# A nanobody interface with a Sphingobium HK97 gp10 family phage protein

The starting design is a nanobody (VHH) that sets all three CDR loops against an HK97 gp10 family phage protein from Sphingobium.

Target sequence: MKIDFSDIEFNMDEDIELTEAQLLEYVQKTTLDAQRDLILATPIRDGTARRGWVSTTPSKPYEEGVIENNVEYISSLNDGSSKQAPANFVENVVERYNQTGGE

Starting design: QVQLVETGGGLVQAGGSLRLSCAASGSTFSFYSMGWFRQAPGKEREFVATILWIGSKTYYADSVKGRFTISRDNGKNMVYLQMHSLKPEDTAIYYCAAALILTVRREEAFDYWGQGTQVTVSS

Computed backbone of the complex, before any changes:
């Protein structure tokens, strides 16, 4: 399972102006925050799946962050195979970072 | 996780000043955008001010510009709202809020909320 933020819209309020360095810092932090939230949302009894979340933060402005989990059954967990996590818990975490800021 | 506690509310005469404080518990406070919202009796909660965690950029509702100043002290995990030239219309419960993402005024984008502190401005 691979999540790259090129498929996730980062929405900010329209009047937020960032330098390229600030935008890079924002994407780096967002990638790490999303990884931590994915770990916390993964069933606590499944240490292998929880430890399977690996992030790659960007090193340049306008590059996306990437989060991966290559545990073979991670998609089954995301389909709700465990009572400790609802179906689509991955999408639920990722959507917090894709909220529309303003109108 | 962040817990927020507001203090500094009270009764003040019109034209007076008041400083609200918001204490945040959490090792990553410097990575949250912090906002103040207020709710008057019978009204919807409204945006007052936000300070971003990046660049310390500040934003204000038009009704408070020039009278209110938001600031933060990351070393003390504190956010402040300095209020001057208070009006009876400023009477409300004031809420401190924290957001993981960069946001200014959309209250649904704020993840953590305090319990509020009452500000009452007498005429």
């Amino acid at each position: 399972m691979k999540i790259d933020f090129s498929d996730i819209e980062f929405n900010m309020d329209e009047d937020i102006e960032l330098t390229e360095a600030q935008l890079l810092e924002y994407v780096q932090k967002t990638t790490l925050d999303a990884q931590r939230d994915l770990i916390l949302a993964t069933p606590i009894r499944d240490g292998t799946a929880r430890r399977g979340w690996v992030s790659t933060t960007p090193s340049k402005p306008y590059e996306e962050g990437v989060i991966e989990n290559n545990v073979e059954y991670i998609s089954s967990l995301n389909d709700g195979s465990s009572k400790q996590a609802p179906a689509n818990f991955v999408e639920n975490v990722v959507e917090r970072y894709n909220q529309t800021g303003g109108e | 996780q962040v817990q927020l506690v507001e203090t500094g509310g009270g009764l003040v005469q019109a034209g007076g000043s008041l400083r609200l404080s918001c204490a945040a518990s959490g090792s990553t406070f410097s990575f949250y955008s912090m906002g103040w919202f207020r709710q008057a009796p019978g009204k919807e909660r409204e945006f007052v001010a936000t300070i971003l965690w990046i660049g310390s950029k500040t934003y204000y509702a038009d009704s408070v510009k020039g009278r209110f100043t938001i600031s933060r002290d990351n070393g003390k995990n504190m956010v402040y709202l300095q209020m001057h030239s208070l009006k009876p219309e400023d009477t409300a419960i004031y809420y401190c809020a924290a957001a993981l993402i960069l946001t200014v005024r959309r209250e649904e984008a704020f993840d953590y909320w305090g319990q509020g502190t009452q500000v009452t401005v007498s005429s």

The structures and binding effects described here are predicted, and none is measured. Numbering is sequential along each chain and follows no antibody scheme.

Binder F31, W53 and I54 lie along the target helix carrying Q22, E25, Y26 and K29. Binder L52, K57 and V104 meet the target loop from D13 to E17. In CDR3, L102 rests against target M12, L18 and Y26, and I101 against target Y97. All substitutions are in the binder, and each mutant is compared with its parent, the best design so far.

## The target's I16 loop and neighbouring helix

Y59N/T103I/V104T alters two residues that graze the target loop around I16, along with V104, which contacts target D13 and I16 and forms a backbone hydrogen bond to D13. Computed binding goes down, and the parent stays. The mutant cannot be placed reliably. A hydroxyl at 104 may suit target I16 poorly, but its effect is not isolated.

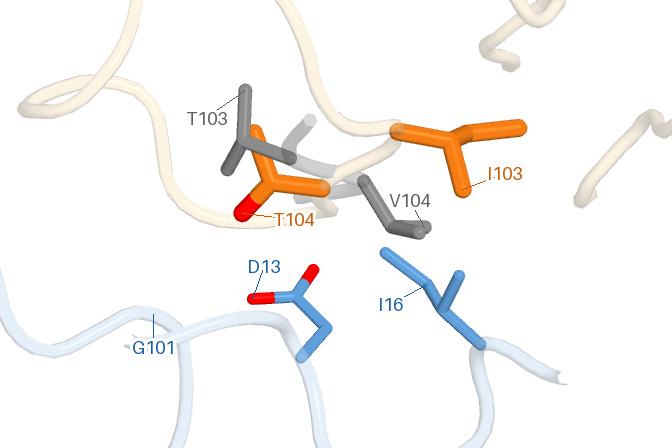
T103I/V104T is overlaid on the parent's pose near target D13, I16 and G101, with old side chains gray, new ones orange and target residues blue. Only one of the repeated predictions is pictured each time, with dashes for its possible hydrogen bonds; the text counts only contacts that most of the models share.

F29E/Y32A/W53Y replaces F29 and Y32, neither in steady contact, and W53, which lies against target E25, Y26 and K29. The combination is predicted to be beneficial and becomes the parent. Binder E29 forms a salt bridge with target R36, although it also sits against the like-charged D33. A32 only brushes the helix, Y53 keeps just the contact with target K29, and F31 no longer packs there. The new charge pair may help, but the aromatic changes could matter as much.

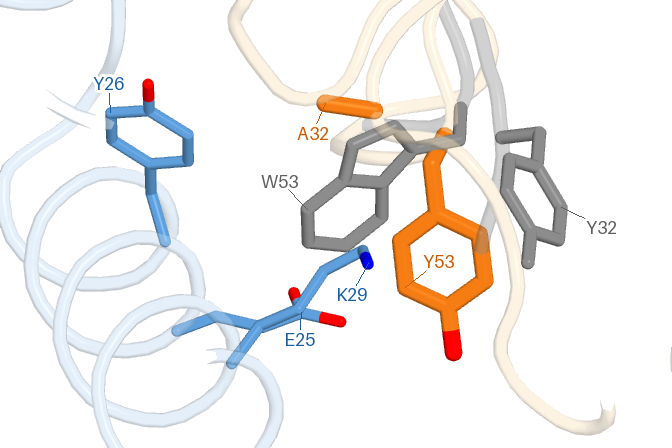
W53Y and Y32A are shown with target E25, Y26 and K29.

## The surface around target L18 and Y26

F31I/L102V/V104T changes F31, now marginal at target K29; L102, seated on target M12, L18 and Y26; and V104, against target I16. The mutant comes out far behind in the prediction and is dropped. No dependable binding mode emerges, possibly because a shorter residue at 102 and a more polar one at 104 weaken hydrophobic packing.

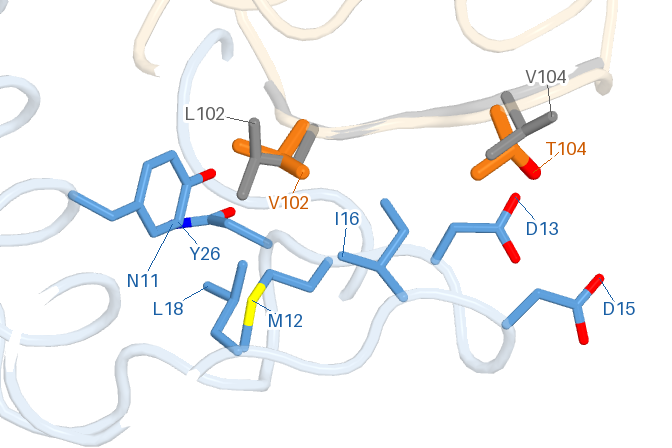
L102V/V104T is overlaid on the parent's pose beside target M12, I16, L18 and Y26.

F31Y/I54H alters the same marginal F31 together with I54, which contacts target Q22, E25 and Y26. Computed binding goes down sharply, leaving the parent in place. The new contacts are uncertain, but histidine may be too polar for the surface that isoleucine covers.

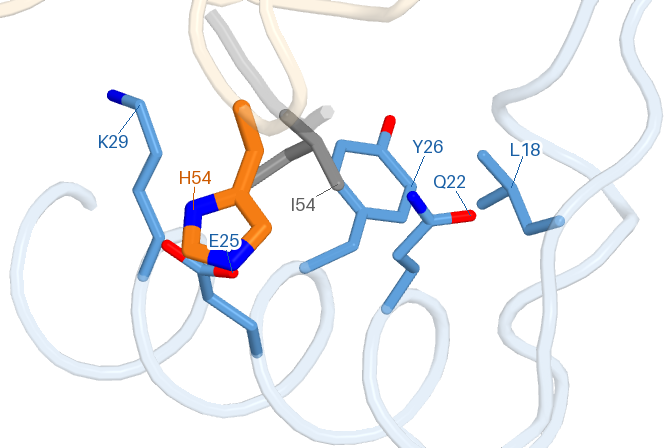
I54H is drawn on the parent's pose with target Q22, E25 and Y26.

E29S/F31P/L102S replaces the partner of target R36, the lightly engaged F31 and the leucine on target M12, L18 and Y26. The set is predicted to be strongly deleterious and is not kept. Its position on the target is unresolved. Serine supplies neither charge nor nonpolar bulk, and proline may distort CDR1, so any of the three could contribute.

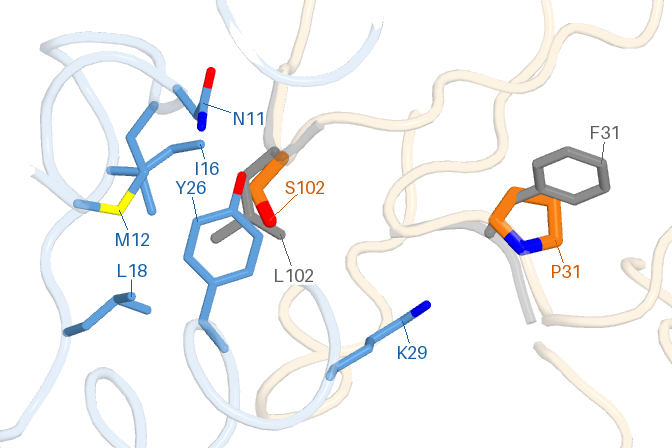
L102S and F31P are superimposed on the parent's pose near target M12, L18, Y26 and K29.

F31P/L52R/T103I combines changes at the peripheral F31 and T103 with one at L52, which leans on target I16. It is predicted to be severely damaging, so the parent stands. No reliable complex results. Placing a long, charged arginine against nonpolar I16 is one plausible cost.

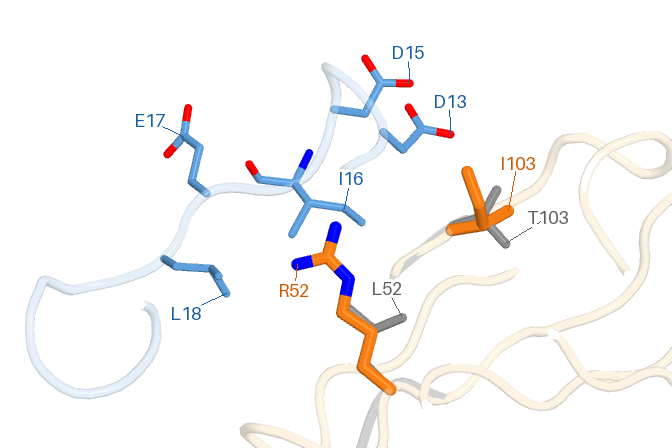
L52R/T103I appears on the parent's pose with target D13, D15, I16 and E17.

L52N/I101V/L102I changes the residues that meet, respectively, target I16, Y97 and the M12, L18 and Y26 patch. Computed binding goes far down, and the mutant is discarded without a well-defined placement. Asparagine adds polarity, while the two conservative substitutions may disturb a fit that depends on length and branching.

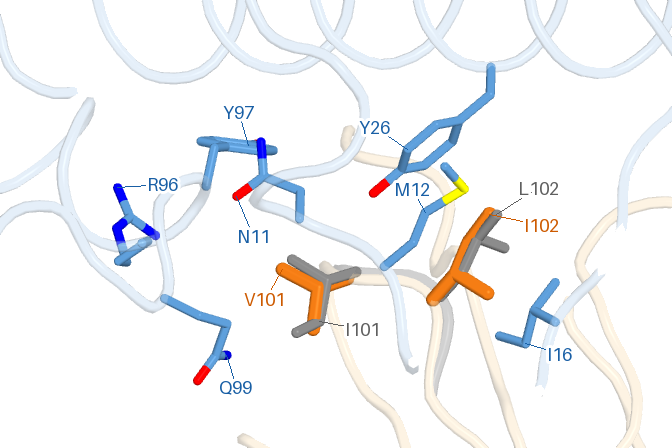
I101V/L102I is overlaid on the parent's pose near target M12, Y26 and Y97.

E29S/Y53M/L102R exchanges the side chains facing target R36, K29 and the patch around Y26. This mutant comes out far behind in the prediction and is set aside. Its contacts cannot be assigned with confidence, though burying a charge at the largely nonpolar site of L102 is likely to be costly.

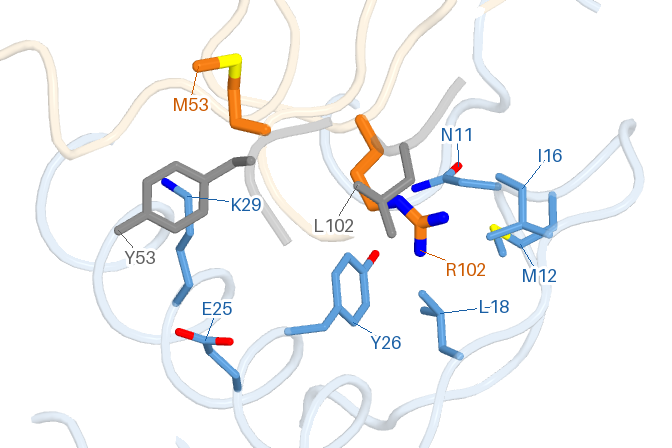
L102R and Y53M are shown with target M12, L18, Y26 and K29.

## The flanks of the interface

G55K/I101V/Y112W alters G55 and Y112, which skim target Q22 and R96 respectively, and I101, which rests on target Y97. The combination is predicted to be strongly deleterious, and the parent is retained. The model finds no convincing arrangement. Reduced packing at 101 or crowding by the two larger residues could be responsible.

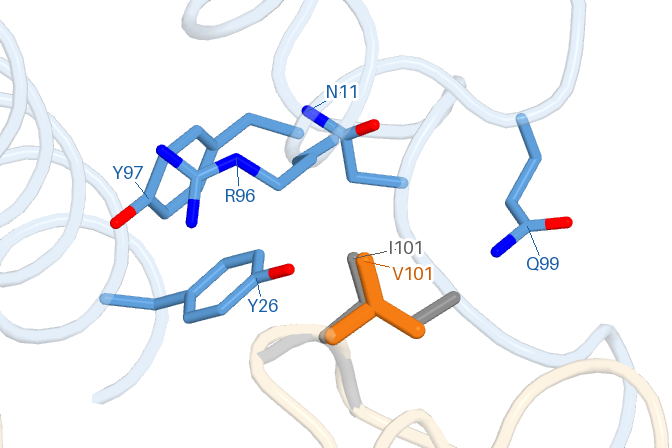
I101V is drawn on the parent's pose beside target R96, Y97 and Q99.

S30N/R106N replaces S30, which has a backbone hydrogen bond to target K29, and R106, which forms a salt bridge with target D13. Computed binding goes up, and both substitutions are carried forward. N30 keeps the backbone bond, N106 lightly touches target T100, G101 and G102, and binder V104 gains packing against target D13. A smaller residue at 106 may let CDR3 settle better, although this mutant does not separate the two changes.

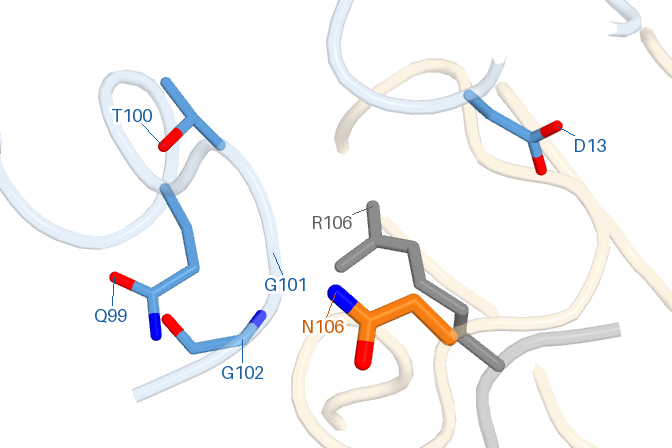
R106N is shown with target D13, T100, G101 and G102.

A32Y/Y53I changes A32, which grazes target Y26 and K29, and Y53, which lies against K29. The pair is predicted to be damaging and is not adopted. Y32 packs against target Y26 and K29 and hydrogen-bonds to target D33 and the T30 backbone, while I53 still meets K29. The backbone bond to K29 shifts from binder N30 to E29, and L102 loses a contact with target I16. These contacts, several of them new, do not readily explain the decline.

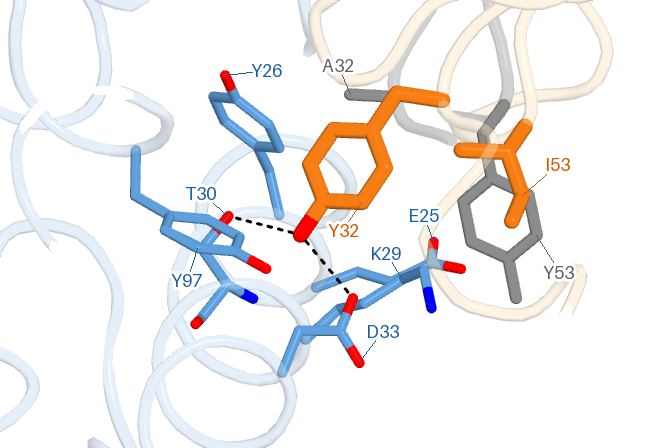
A32Y/Y53I is shown with target Y26, K29, T30 and D33.

## CDR2 beside target Q22 and E25

I54F alone replaces the isoleucine lying against target Q22, E25 and Y26. The mutant comes out ahead in the prediction and becomes the parent. F54 keeps Q22 and E25 and trades Y26 for target L18, while binder L102 loses its contact with target I16. A broad nonpolar ring probably spans the space between the helix and L18 better.

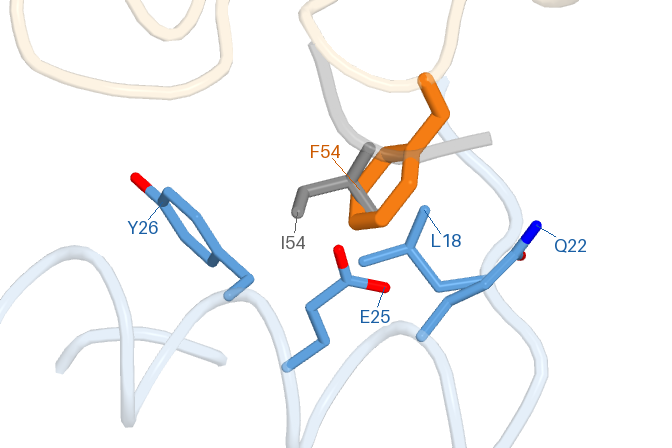
I54F is shown among target L18, Q22, E25 and Y26.

F54M exchanges that ring, in contact with target L18, Q22 and E25, for a flexible chain. Computed binding goes down steeply, so F54 stays. M54 touches the same residues as isoleucine, and both it and binder K57 lack packing against target L18. Hydrophobicity alone thus seems insufficient, and the ring's shape probably matters.

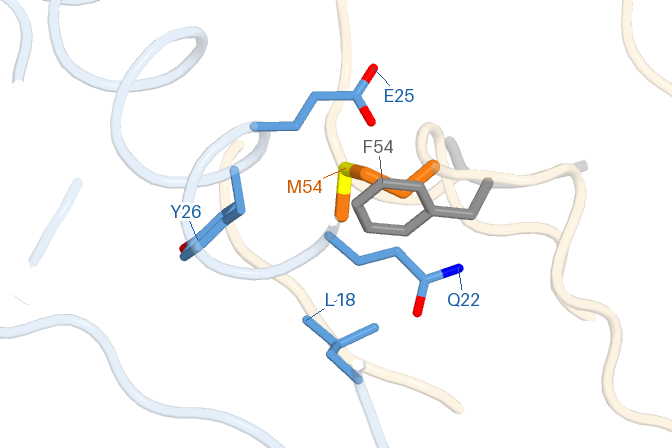
F54M is shown among target L18, Q22, E25 and Y26.

Y53I/F54I/N106R changes Y53 on target K29, F54 on target L18, Q22 and E25, and N106, which in this parent hydrogen-bonds to the target backbone at T100 and G102. The set is predicted to be highly damaging and is rejected. I53 has no steady contact, I54 trades L18 for Y26, and V104 stops packing against target D13. R106 keeps the T100 bond and meets target D13 and G101, but loses G102. Binder E29 regains a salt bridge to target R36 that the parent lacks. Losing both CDR2 rings may outweigh such gains.

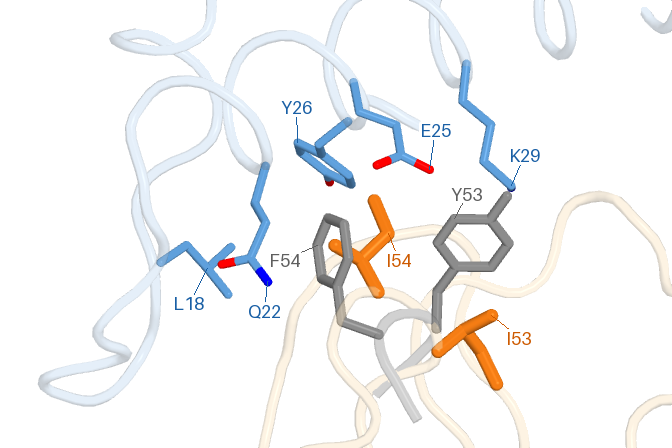
Y53I/F54I is shown with target L18, Q22, Y26 and K29.

## CDR3 and the target's C-terminal segment

E29F/N106R restores two starting residues, replacing E29, which has no steady contact in the parent, and N106, bonded to target T100 and G102. The mutant comes out far behind in the prediction, and the parent is unchanged. Its placement is unreliable. The result fits a preference for asparagine at 106, but an effect at 29 cannot be excluded.

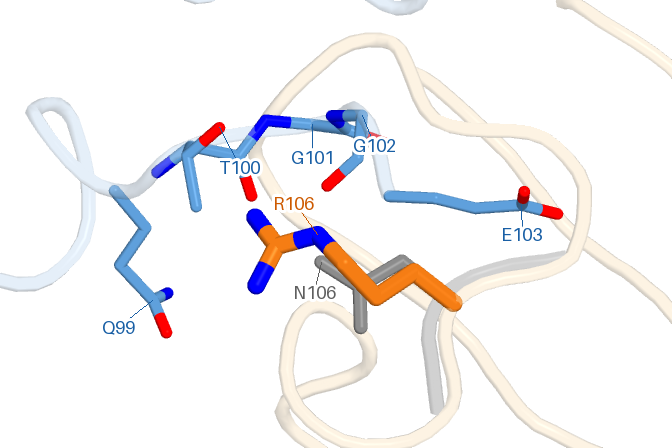
N106R is overlaid on the parent's pose near target T100, G101 and G102.

I101H replaces the isoleucine that contacts target Y97 and Q99. It is predicted to be strongly deleterious and is not retained. H101 keeps both contacts and adds a hydrogen bond to the backbone of target R96, so lost contacts do not explain the result. Partly burying a polar ring may cost more than the bond returns.

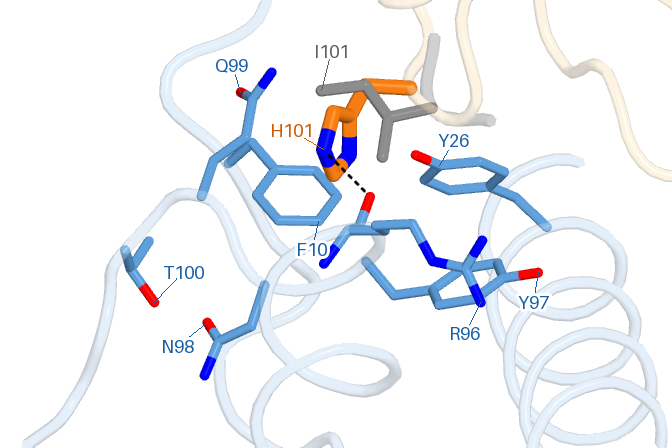
I101H is shown with target R96, Y97 and Q99.

## The interface as a whole

The best design carries F29E/S30N/Y32A/W53Y/I54F/R106N. It comes out far ahead of the starting design in the prediction, and its interface is modelled with moderate confidence.

Final design: QVQLVETGGGLVQAGGSLRLSCAASGSTENFASMGWFRQAPGKEREFVATILYFGSKTYYADSVKGRFTISRDNGKNMVYLQMHSLKPEDTAIYYCAAALILTVRNEEAFDYWGQGTQVTVSS

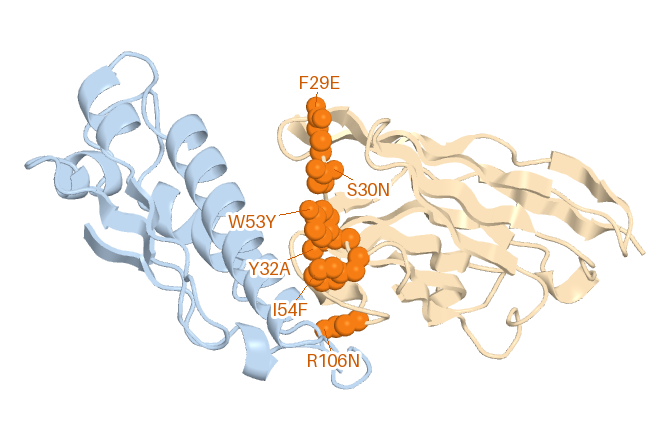
The final complex has the target in pale blue and the binder in pale orange, with side chains that differ from the start as orange spheres.

The predictions favor a nonpolar centre with polar edges. Single substitutions give the clearest guidance: phenylalanine at binder position 54, reaching target L18, and isoleucine over histidine at 101, against target Y97. Combined substitutions suggest keeping L102 on target M12, L18 and Y26, L52 and V104 on target I16, and Y53 on target K29 with a small residue at 32.

At the edges, the favored design bonds N106 to the target's C-terminal backbone, N30 to target K29 and K57 to the backbone of target E17, and pairs R105 with target D15. The predictions argue against shrinking the central hydrophobic residues or making them polar or charged. An extra hydrogen bond or salt bridge is not by itself a sign of better predicted binding.